# Editing a nanobody against a Pseudomonas DUF5329 protein

A methionine flanked by serines marked the binding site on this DUF5329 domain-containing protein from Pseudomonas. Besides that loop, the site included a lysine-rich helix and a strand bearing an arginine. All structures and binding effects described here were computed, and none was measured in an experiment.

Target sequence: MRMWMMATGICLVAIVSNAQAQTPPQATQEIKGLLDFVEHSECRFVRNGGEFPGPQARAHLEKKLNYLEDKNKVNSAEDFIDLAATQSSMSGRDYEVRCPEGAQPAGAWLKRELQRQRQLH

Starting nanobody: DVQLVESGGGLVQPGGSLRLSCAASGFTFSDYEMGWFRQAPGKEREFIGAIDWDGTSTFYAVSEWGRFTISRDNSKNTLYLQMNSLRPEDTAVYYCAAVGPGYSARNPENAYWGQGTLVTVSS

Predicted starting complex, target first:
């Protein structure tokens, strides 16, 4: 069976929930904060030699996230960063961001942002 | 069942061209990053290049120097490798591979592989 939120009244007529596991709510919230940050960033995102603006980078990462969530691989925002945002699955090259202050690995960049967002709460 | 079937290999003279195809079935092709590898006799398998799931980004190993072009047609579930200016050193079995997000094709057990197509570059 599927769904969020357990409602106290669910029952009997078996509603097939998708058997897909769910990412913990805190991780979902933190990942959304990271995706919003990526989308509105002024950095250029580099994967496999192509450069992309924030909205396109967000769309790419969301597709990877959906795949990973369907496979029950995401238990934290760090899992998302490590599995989806750090390197190409085929080539093994690290993703980079190229910002006005310089280029850096995308994984490390997102981990610093995660820590920053956690400190604001 | 997942299948990747390469085709288009054969004998070609130096300076010639070949187009390899990889027909995919048994999975949602547009969800997978695809790549080409080759293995020359007596050598380890060598990465050639990769293409993301929608074809918008490609990456090539430095040694290719612009002679090879990877493309994909998601409506036909097919990956392509166009090889130009072929040299005897390009003689190898060519493999296509598919890998989902969060896995690495550098670990062969995490990817789907075709059985290969032989390319021979000789006078």
């Amino acid at each position: 069976m599927r769904m969020w939120m357990m409602a106290t009244g669910i029952c009997l007529v078996a509603i097939v929930s998708n058997a897909q596991a769910q990412t913990p709510p805190q991780a979902t919230q933190e990942i959304k904060g990271l995706l919003d940050f990526v989308e509105h960033s002024e950095c250029r995102f580099v994967r496999n030699g192509g450069e992309f603006p924030g909205p396109q980078a967000r769309a790419h990462l969301e597709k990877k996230l959906n795949y990973l969530e369907d496979k029950n691989k995401v238990n934290s925002a760090e899992d998302f960063i490590d599995l989806a945002a750090t390197q190409s699955s085929m080539s093994g090259r690290d993703y980079e961001v190229r910002c006005p202050e310089g280029a850096q690995p995308a994984g490390a960049w997102l981990k610093r942002e995660l820590q920053r967002q956690r400190q604001l709460h | 069942d997942v299948q990747l079937v390469e085709s288009g290999g054969g004998l070609v003279q130096p300076g010639g061209s070949l187009r390899l195809s990889c027909a995919a079935s048994g999975f949602t092709f547009s969800d997978y990053e695809m790549g080409w590898f080759r293995q020359a006799p007596g050598k380890e398998r060598e990465f050639i290049g990769a293409i993301d799931w929608d074809g918008t980004s490609t990456f090539y190993a430095v040694s290719e120097w612009g002679r090879f072009t990877i493309s994909r047609d998601n409506s036909k579930n097919t990956l392509y490798l166009q090889m130009n200016s072929l040299r005897p050193e390009d003689t190898a079995v060519y493999y296509c591979a598919a890998v989902g997000p969060g896995y690495s094709a550098r670990n062969p057990e995490n990817a789907y592989w075709g059985q290969g197509t032989l390319v021979t570059v000789s006078s």

The starting binder surrounded the target's Met90 with Glu33, Phe37, Ala50, Val99 and Ala105. Each step edited the parent, meaning the best design so far, and was judged against it.

## 1. Alanine 97 to leucine, glycine 102 to phenylalanine

In the binder's CDR3, Ala97 grazed target Met90, and Gly102 brushed target Leu68, Leu83 and Ser89. The pair of edits was predicted to weaken binding. No reliable pose emerged, so crowding by the larger side chains was only a possible explanation.

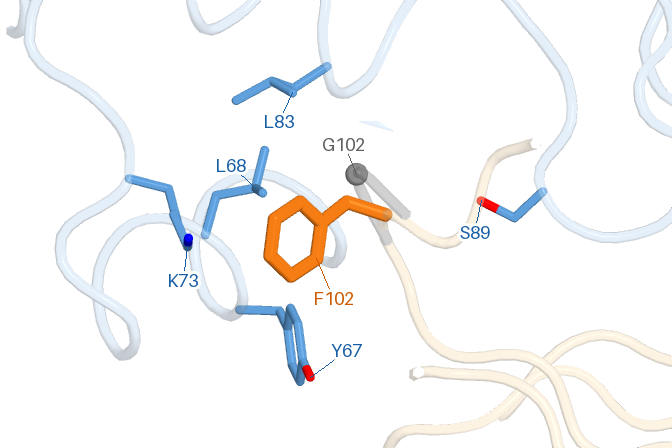
Glycine 102 to phenylalanine, with the old residue gray, the new one orange, and target residues including Leu68, Leu83 and Ser89 blue. These views use one predicted model apiece and draw its polar contacts as dashes; a bond that most other predictions lack is treated as absent in the text.

## 2. Glutamate 33 to tyrosine, alanine 97 to leucine

Glu33 in CDR1 hydrogen-bonded to target Ser88 and the backbone of Ser89 and Met90, and rested against Met90, which binder Ala97 scarcely reached. Predicted binding stayed about level.

Tyr33 hydrogen-bonded to target His60 and lay against Ser89 and Met90, while Leu97 made no lasting contact. Binder Ser30 gained a backbone bond to target Lys63, but framework contacts with Met90 and Ser91 disappeared, so gains may have offset losses.

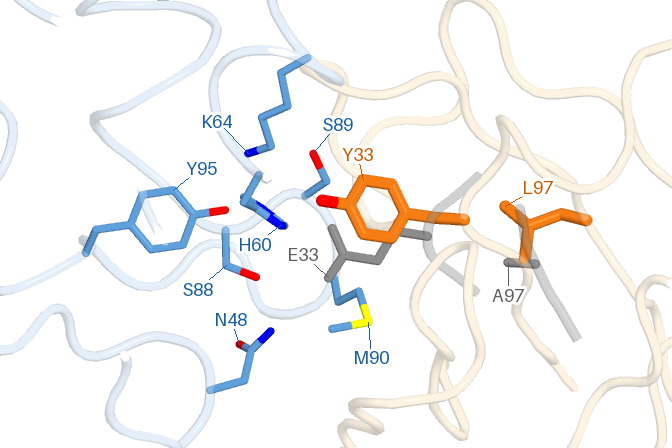
Glutamate 33 to tyrosine and alanine 97 to leucine, with target His60, Ser88, Ser89 and Met90.

## 3. Aspartate 52 to phenylalanine

Asp52 in CDR2 formed a salt bridge with target Arg47. Replacing it was predicted to weaken binding. The variant could not be placed with confidence, plausibly because an uncharged ring could not pair with the arginine as the carboxylate had.

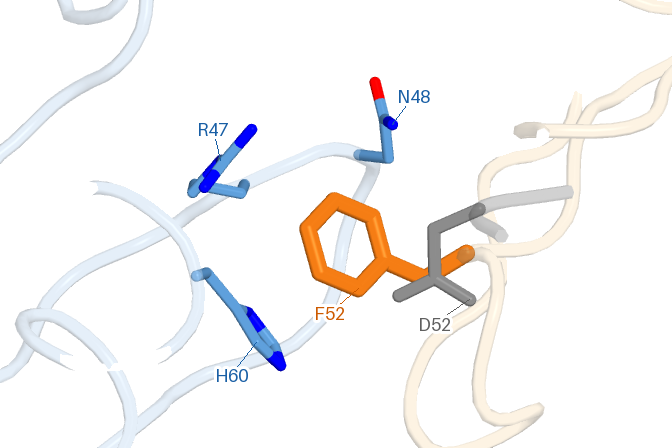
Aspartate 52 to phenylalanine, with target Arg47, Asn48 and His60.

## 4. Phenylalanine 59 to valine

Phe59 in CDR2 lay against target Asn48, Ser91 and Arg93. Valine made little difference to predicted binding. It kept the Asn48 and Arg93 contacts, and binder Tyr32 newly engaged target Tyr67, so the full ring seemed dispensable.

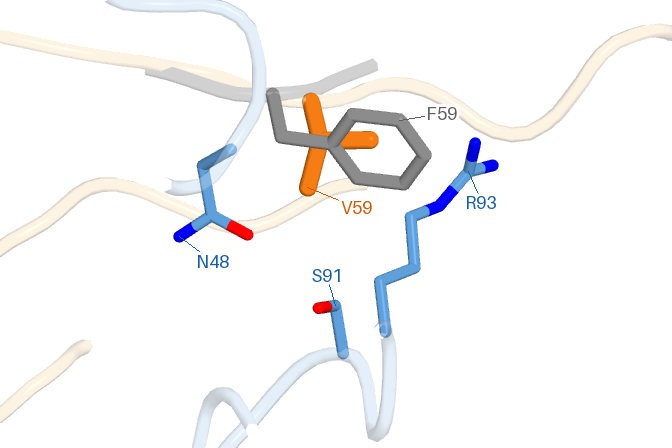
Phenylalanine 59 to valine, with target Asn48, Ser91 and Arg93.

## 5. Serine 57 to asparagine, proline 101 to arginine

Ser57 in CDR2 hydrogen-bonded to the target's Arg47 backbone and touched its Phe52, while Pro101 in CDR3 leaned on target Lys64 and Tyr67. Together the edits were predicted to weaken binding, and the pose was uncertain. An arginine beside the helix's lysines may have been repelled, though neither edit was tested alone.

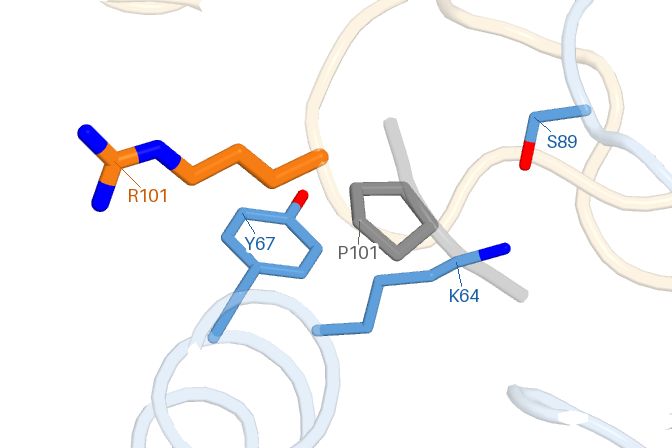
Proline 101 to arginine, with target Lys64, Tyr67 and Ser89.

## 6. Phenylalanine 59 to histidine

The parent still had Phe59 against target Asn48, Ser91 and Arg93. With histidine, modelled binding was essentially unchanged. The new ring touched Asn48 and Arg93 and hydrogen-bonded to the latter, suggesting that this position tolerated polarity as well as a smaller side chain.

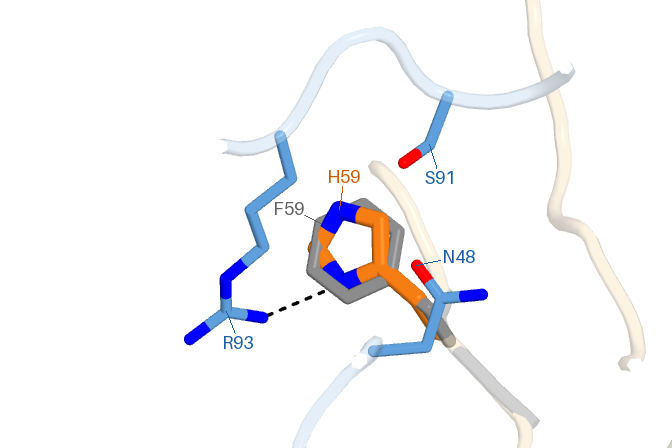
Phenylalanine 59 to histidine, with target Asn48, Ser91 and Arg93.

## 7. Threonine 58 to histidine

Thr58 in CDR2 made only glancing contact with target Asn48. The edit was predicted to leave binding much as it was. Histidine stayed equally peripheral, which probably explained the result, although binder Tyr32 gained a hydrogen bond to target Tyr67.

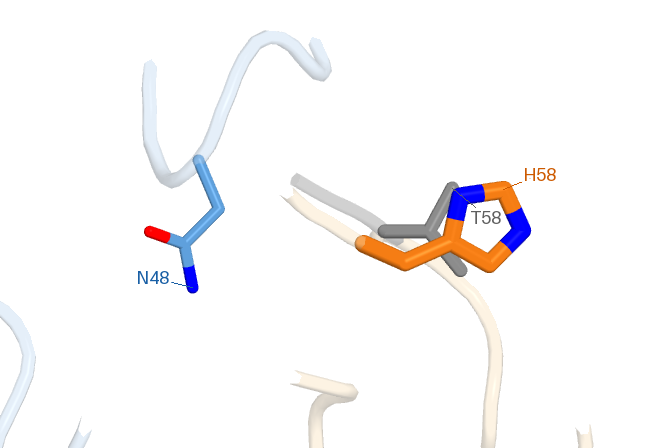
Threonine 58 to histidine, with target Asn48.

## 8. Serine 30 to aspartate

Ser30 in CDR1 sat just within reach of target Lys63. Aspartate was predicted to strengthen binding, and this design replaced the starting one as parent.

Asp30 also only brushed Lys63, but opposite charges attract at a distance, which may have helped. Elsewhere, binder Tyr32, Thr56 and Ser57 settled against target Tyr67, Phe52 and Asn48, respectively.

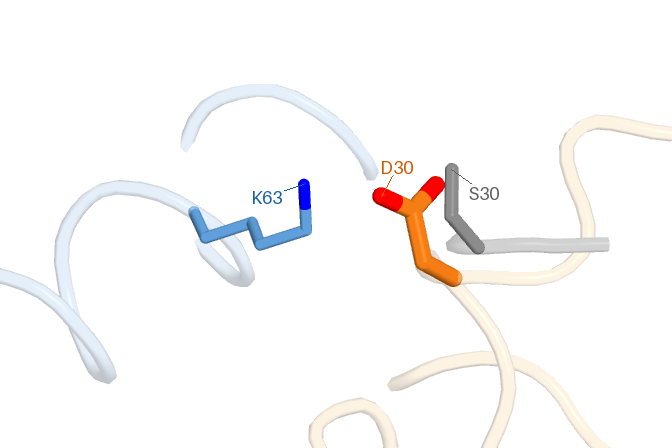
Serine 30 to aspartate, with target Lys63.

## 9. Glycine 100 to asparagine, glycine 102 to lysine

Both CDR3 glycines made backbone hydrogen bonds, Gly100 to target Ser89 and Gly102 to target Leu83. Changing them was predicted to weaken binding.

The binder shifted and lost both bonds, along with its salt bridges to target Lys63 and Arg47, although its Asp30 picked up target Tyr67. The loop may have needed glycine's small size or flexibility.

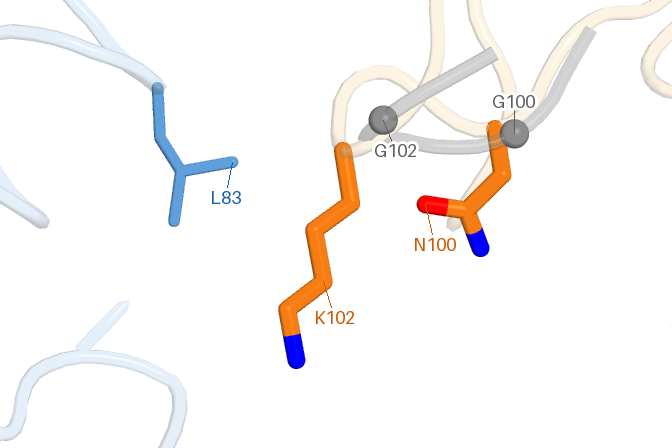
Glycine 100 to asparagine and glycine 102 to lysine near target Leu83, with the old binder laid onto the new pose.

## 10. Aspartate 52 to phenylalanine

In the parent carrying Asp30, binder Asp52 paired with target Arg47 and also hydrogen-bonded to Asn48. This time phenylalanine was predicted to weaken binding sharply. Again no dependable pose was found, supporting the inference that this polar patch favored a carboxylate.

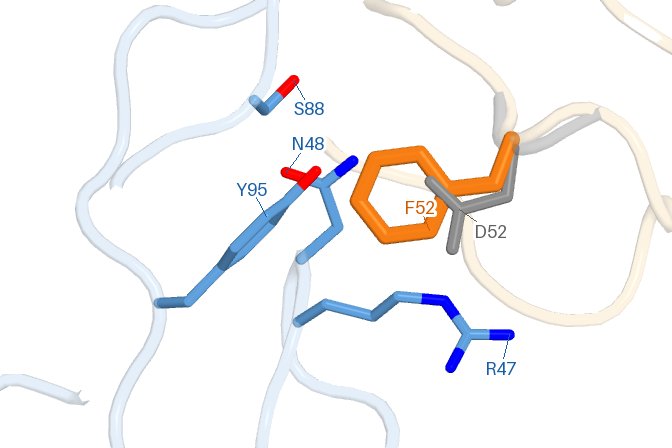
Aspartate 52 to phenylalanine, laid onto the earlier design's pose, with target Arg47, Asn48, Ser88 and Tyr95.

## 11. Threonine 28 to glutamate, proline 101 to leucine

Thr28 in CDR1 had no stable partner, while binder Pro101 rested on target Lys64, Tyr67 and Leu68. The combination was predicted to strengthen binding greatly, and both edits entered the parent.

Leu101 lay along target Lys63, Lys64 and Tyr67, and Glu28 remained unengaged. Binder Asp30 gained a salt bridge and backbone bond to Lys63, and Gly102 bonded to target Ser89, while binder Tyr32, Glu33 and Trp53 lost some packing. Leucine may have fitted the helix better, and glutamate may have added long-range attraction, but their contributions could not be separated.

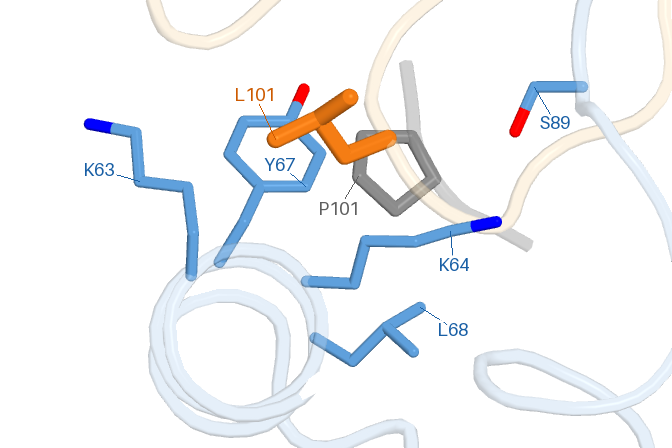
Proline 101 to leucine, with target Lys63, Lys64, Tyr67 and Leu68.

## 12. Glycine 100 to leucine, alanine 105 to serine

In CDR3, Gly100 now skimmed target Tyr67 and Ser89, while Ala105 shared a backbone hydrogen bond with Ser89 and touched Met90. These edits were predicted to weaken binding severely.

Leu100 hardly reached Tyr67, and Ser105 kept Met90 but lost the backbone bond. Binder Asp30 also released target Lys63. Added bulk perhaps displaced the loop, though either edit could have been responsible.

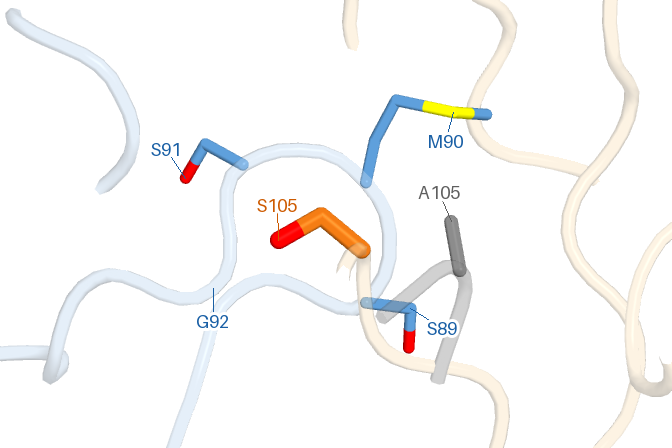
Alanine 105 to serine, with target Ser89, Met90, Ser91 and Gly92.

## 13. Alanine 50 to tyrosine

Ala50 in CDR2 sat against target Met90. Tyrosine was predicted to weaken binding by a wide margin.

It hydrogen-bonded to target Asn48 and Ser88 and touched Met90 and Ser91, yet other binder residues lost hydrogen bonds to target Lys63 and His60 and packing against Ser91. The large ring probably made its contacts at its neighbors' expense.

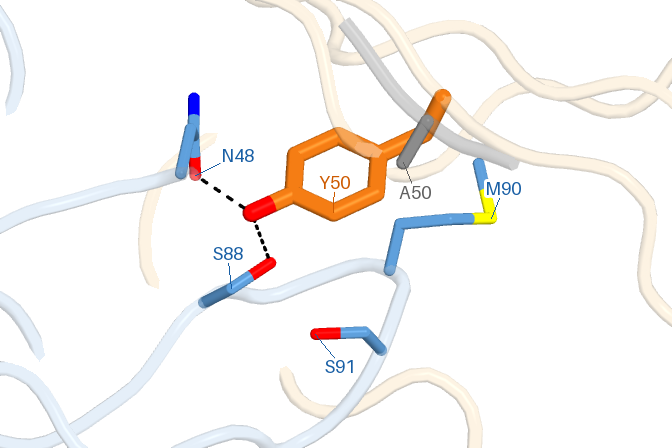
Alanine 50 to tyrosine, with target Asn48, Ser88, Met90 and Ser91.

## 14. Serine 57 to alanine, tyrosine 103 to leucine

Binder Ser57 bonded to the target's Arg47 backbone and touched its Phe52. Tyr103 in CDR3 lay against target Tyr67 and Lys73, with a backbone bond to Ser89. No appreciable change in binding was predicted, and the parent stood.

Ala57 kept only the Phe52 contact and Leu103 only the backbone bond, suggesting that the lost side-chain interactions mattered little.

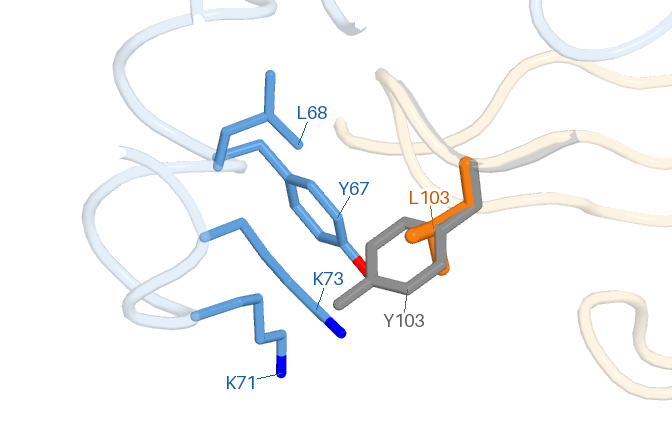
Tyrosine 103 to leucine, with target Tyr67, Leu68, Lys71 and Lys73.

## 15. Alanine 50 to threonine, glycine 102 to threonine

Binder Ala50 touched target Met90, and the Gly102 backbone bonded to target Ser89. The two threonines were predicted to weaken binding substantially.

Both interactions survived, and Thr102 added contact with target Leu68, so the contacts did not explain the loss. Branched side chains may have strained either position.

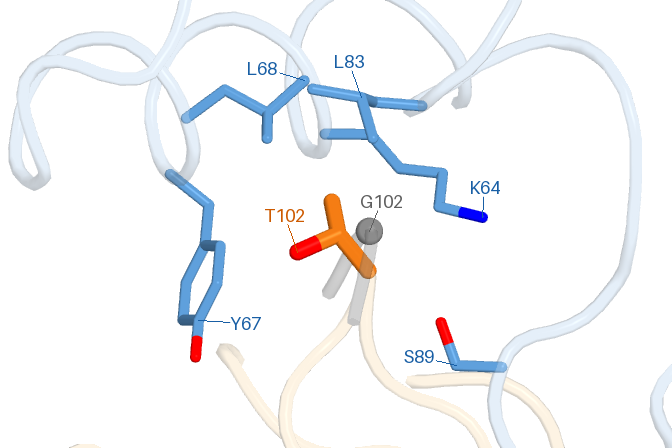
Glycine 102 to threonine, with target Leu68, Leu83 and Ser89.

## 16. Alanine 105 to arginine

Binder Ala105 met target Ser89 backbone to backbone and rested on Met90. Predicted binding held about steady, so the edit was not kept. Arginine preserved both interactions and added a hydrogen bond to the Met90 backbone. Keeping the main chain in place seemed to matter more than side-chain size.

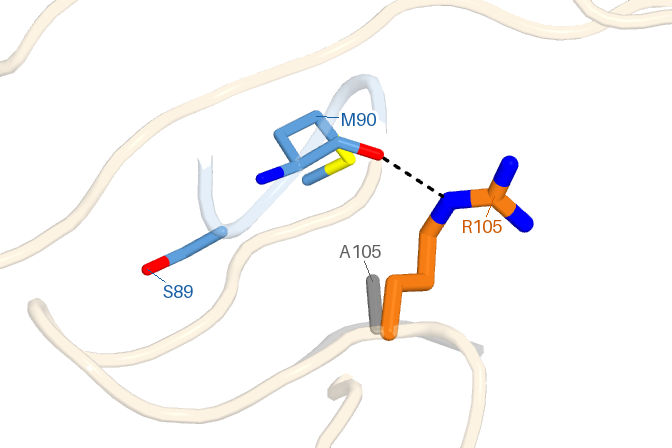
Alanine 105 to arginine, with target Ser89 and Met90.

## The best design and the target's preferences

The best design came from step 11 and was predicted to bind far more strongly than the start. It carried threonine 28 to glutamate, serine 30 to aspartate and proline 101 to leucine, and its interface was modelled with confidence.

Final nanobody: DVQLVESGGGLVQPGGSLRLSCAASGFEFDDYEMGWFRQAPGKEREFIGAIDWDGTSTFYAVSEWGRFTISRDNSKNTLYLQMNSLRPEDTAVYYCAAVGLGYSARNPENAYWGQGTLVTVSS

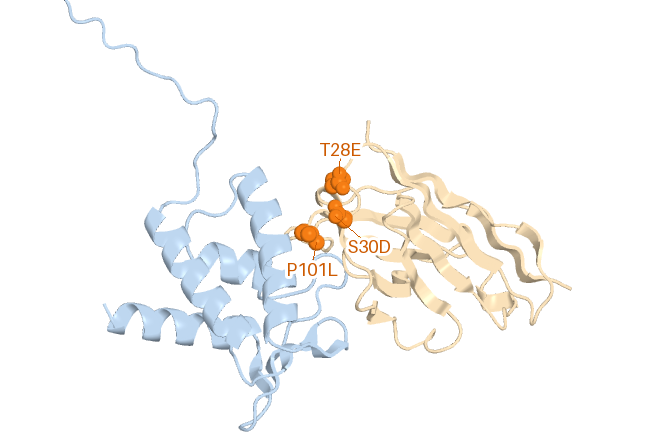
The whole final complex, with the target pale blue, the binder pale orange and the side chains changed from the start as orange spheres.

The predictions favored acidic binder residues facing the target's basic ones: Asp30 and Asp31 at Lys63, Asp52 at Arg47, and the apparently more replaceable Glu33 at Lys64. They also favored hydrophobic Leu101 against the target helix, tested only alongside Glu28. Binder Phe37, Ala50, Val99 and Ala105 gave target Met90 a nonpolar surround, while the backbone at binder positions 102, 103 and 105 held target Ser89.

Binder positions 57, 58, 59, 103 and 105 accepted some substitutions without predicted gain. The predictions argued against trading Asp52 for a hydrophobic ring or enlarging Ala50. From paired edits only, they also favored keeping glycine at binder positions 100 and 102 and avoiding positive charge beside the target's lysine-rich helix.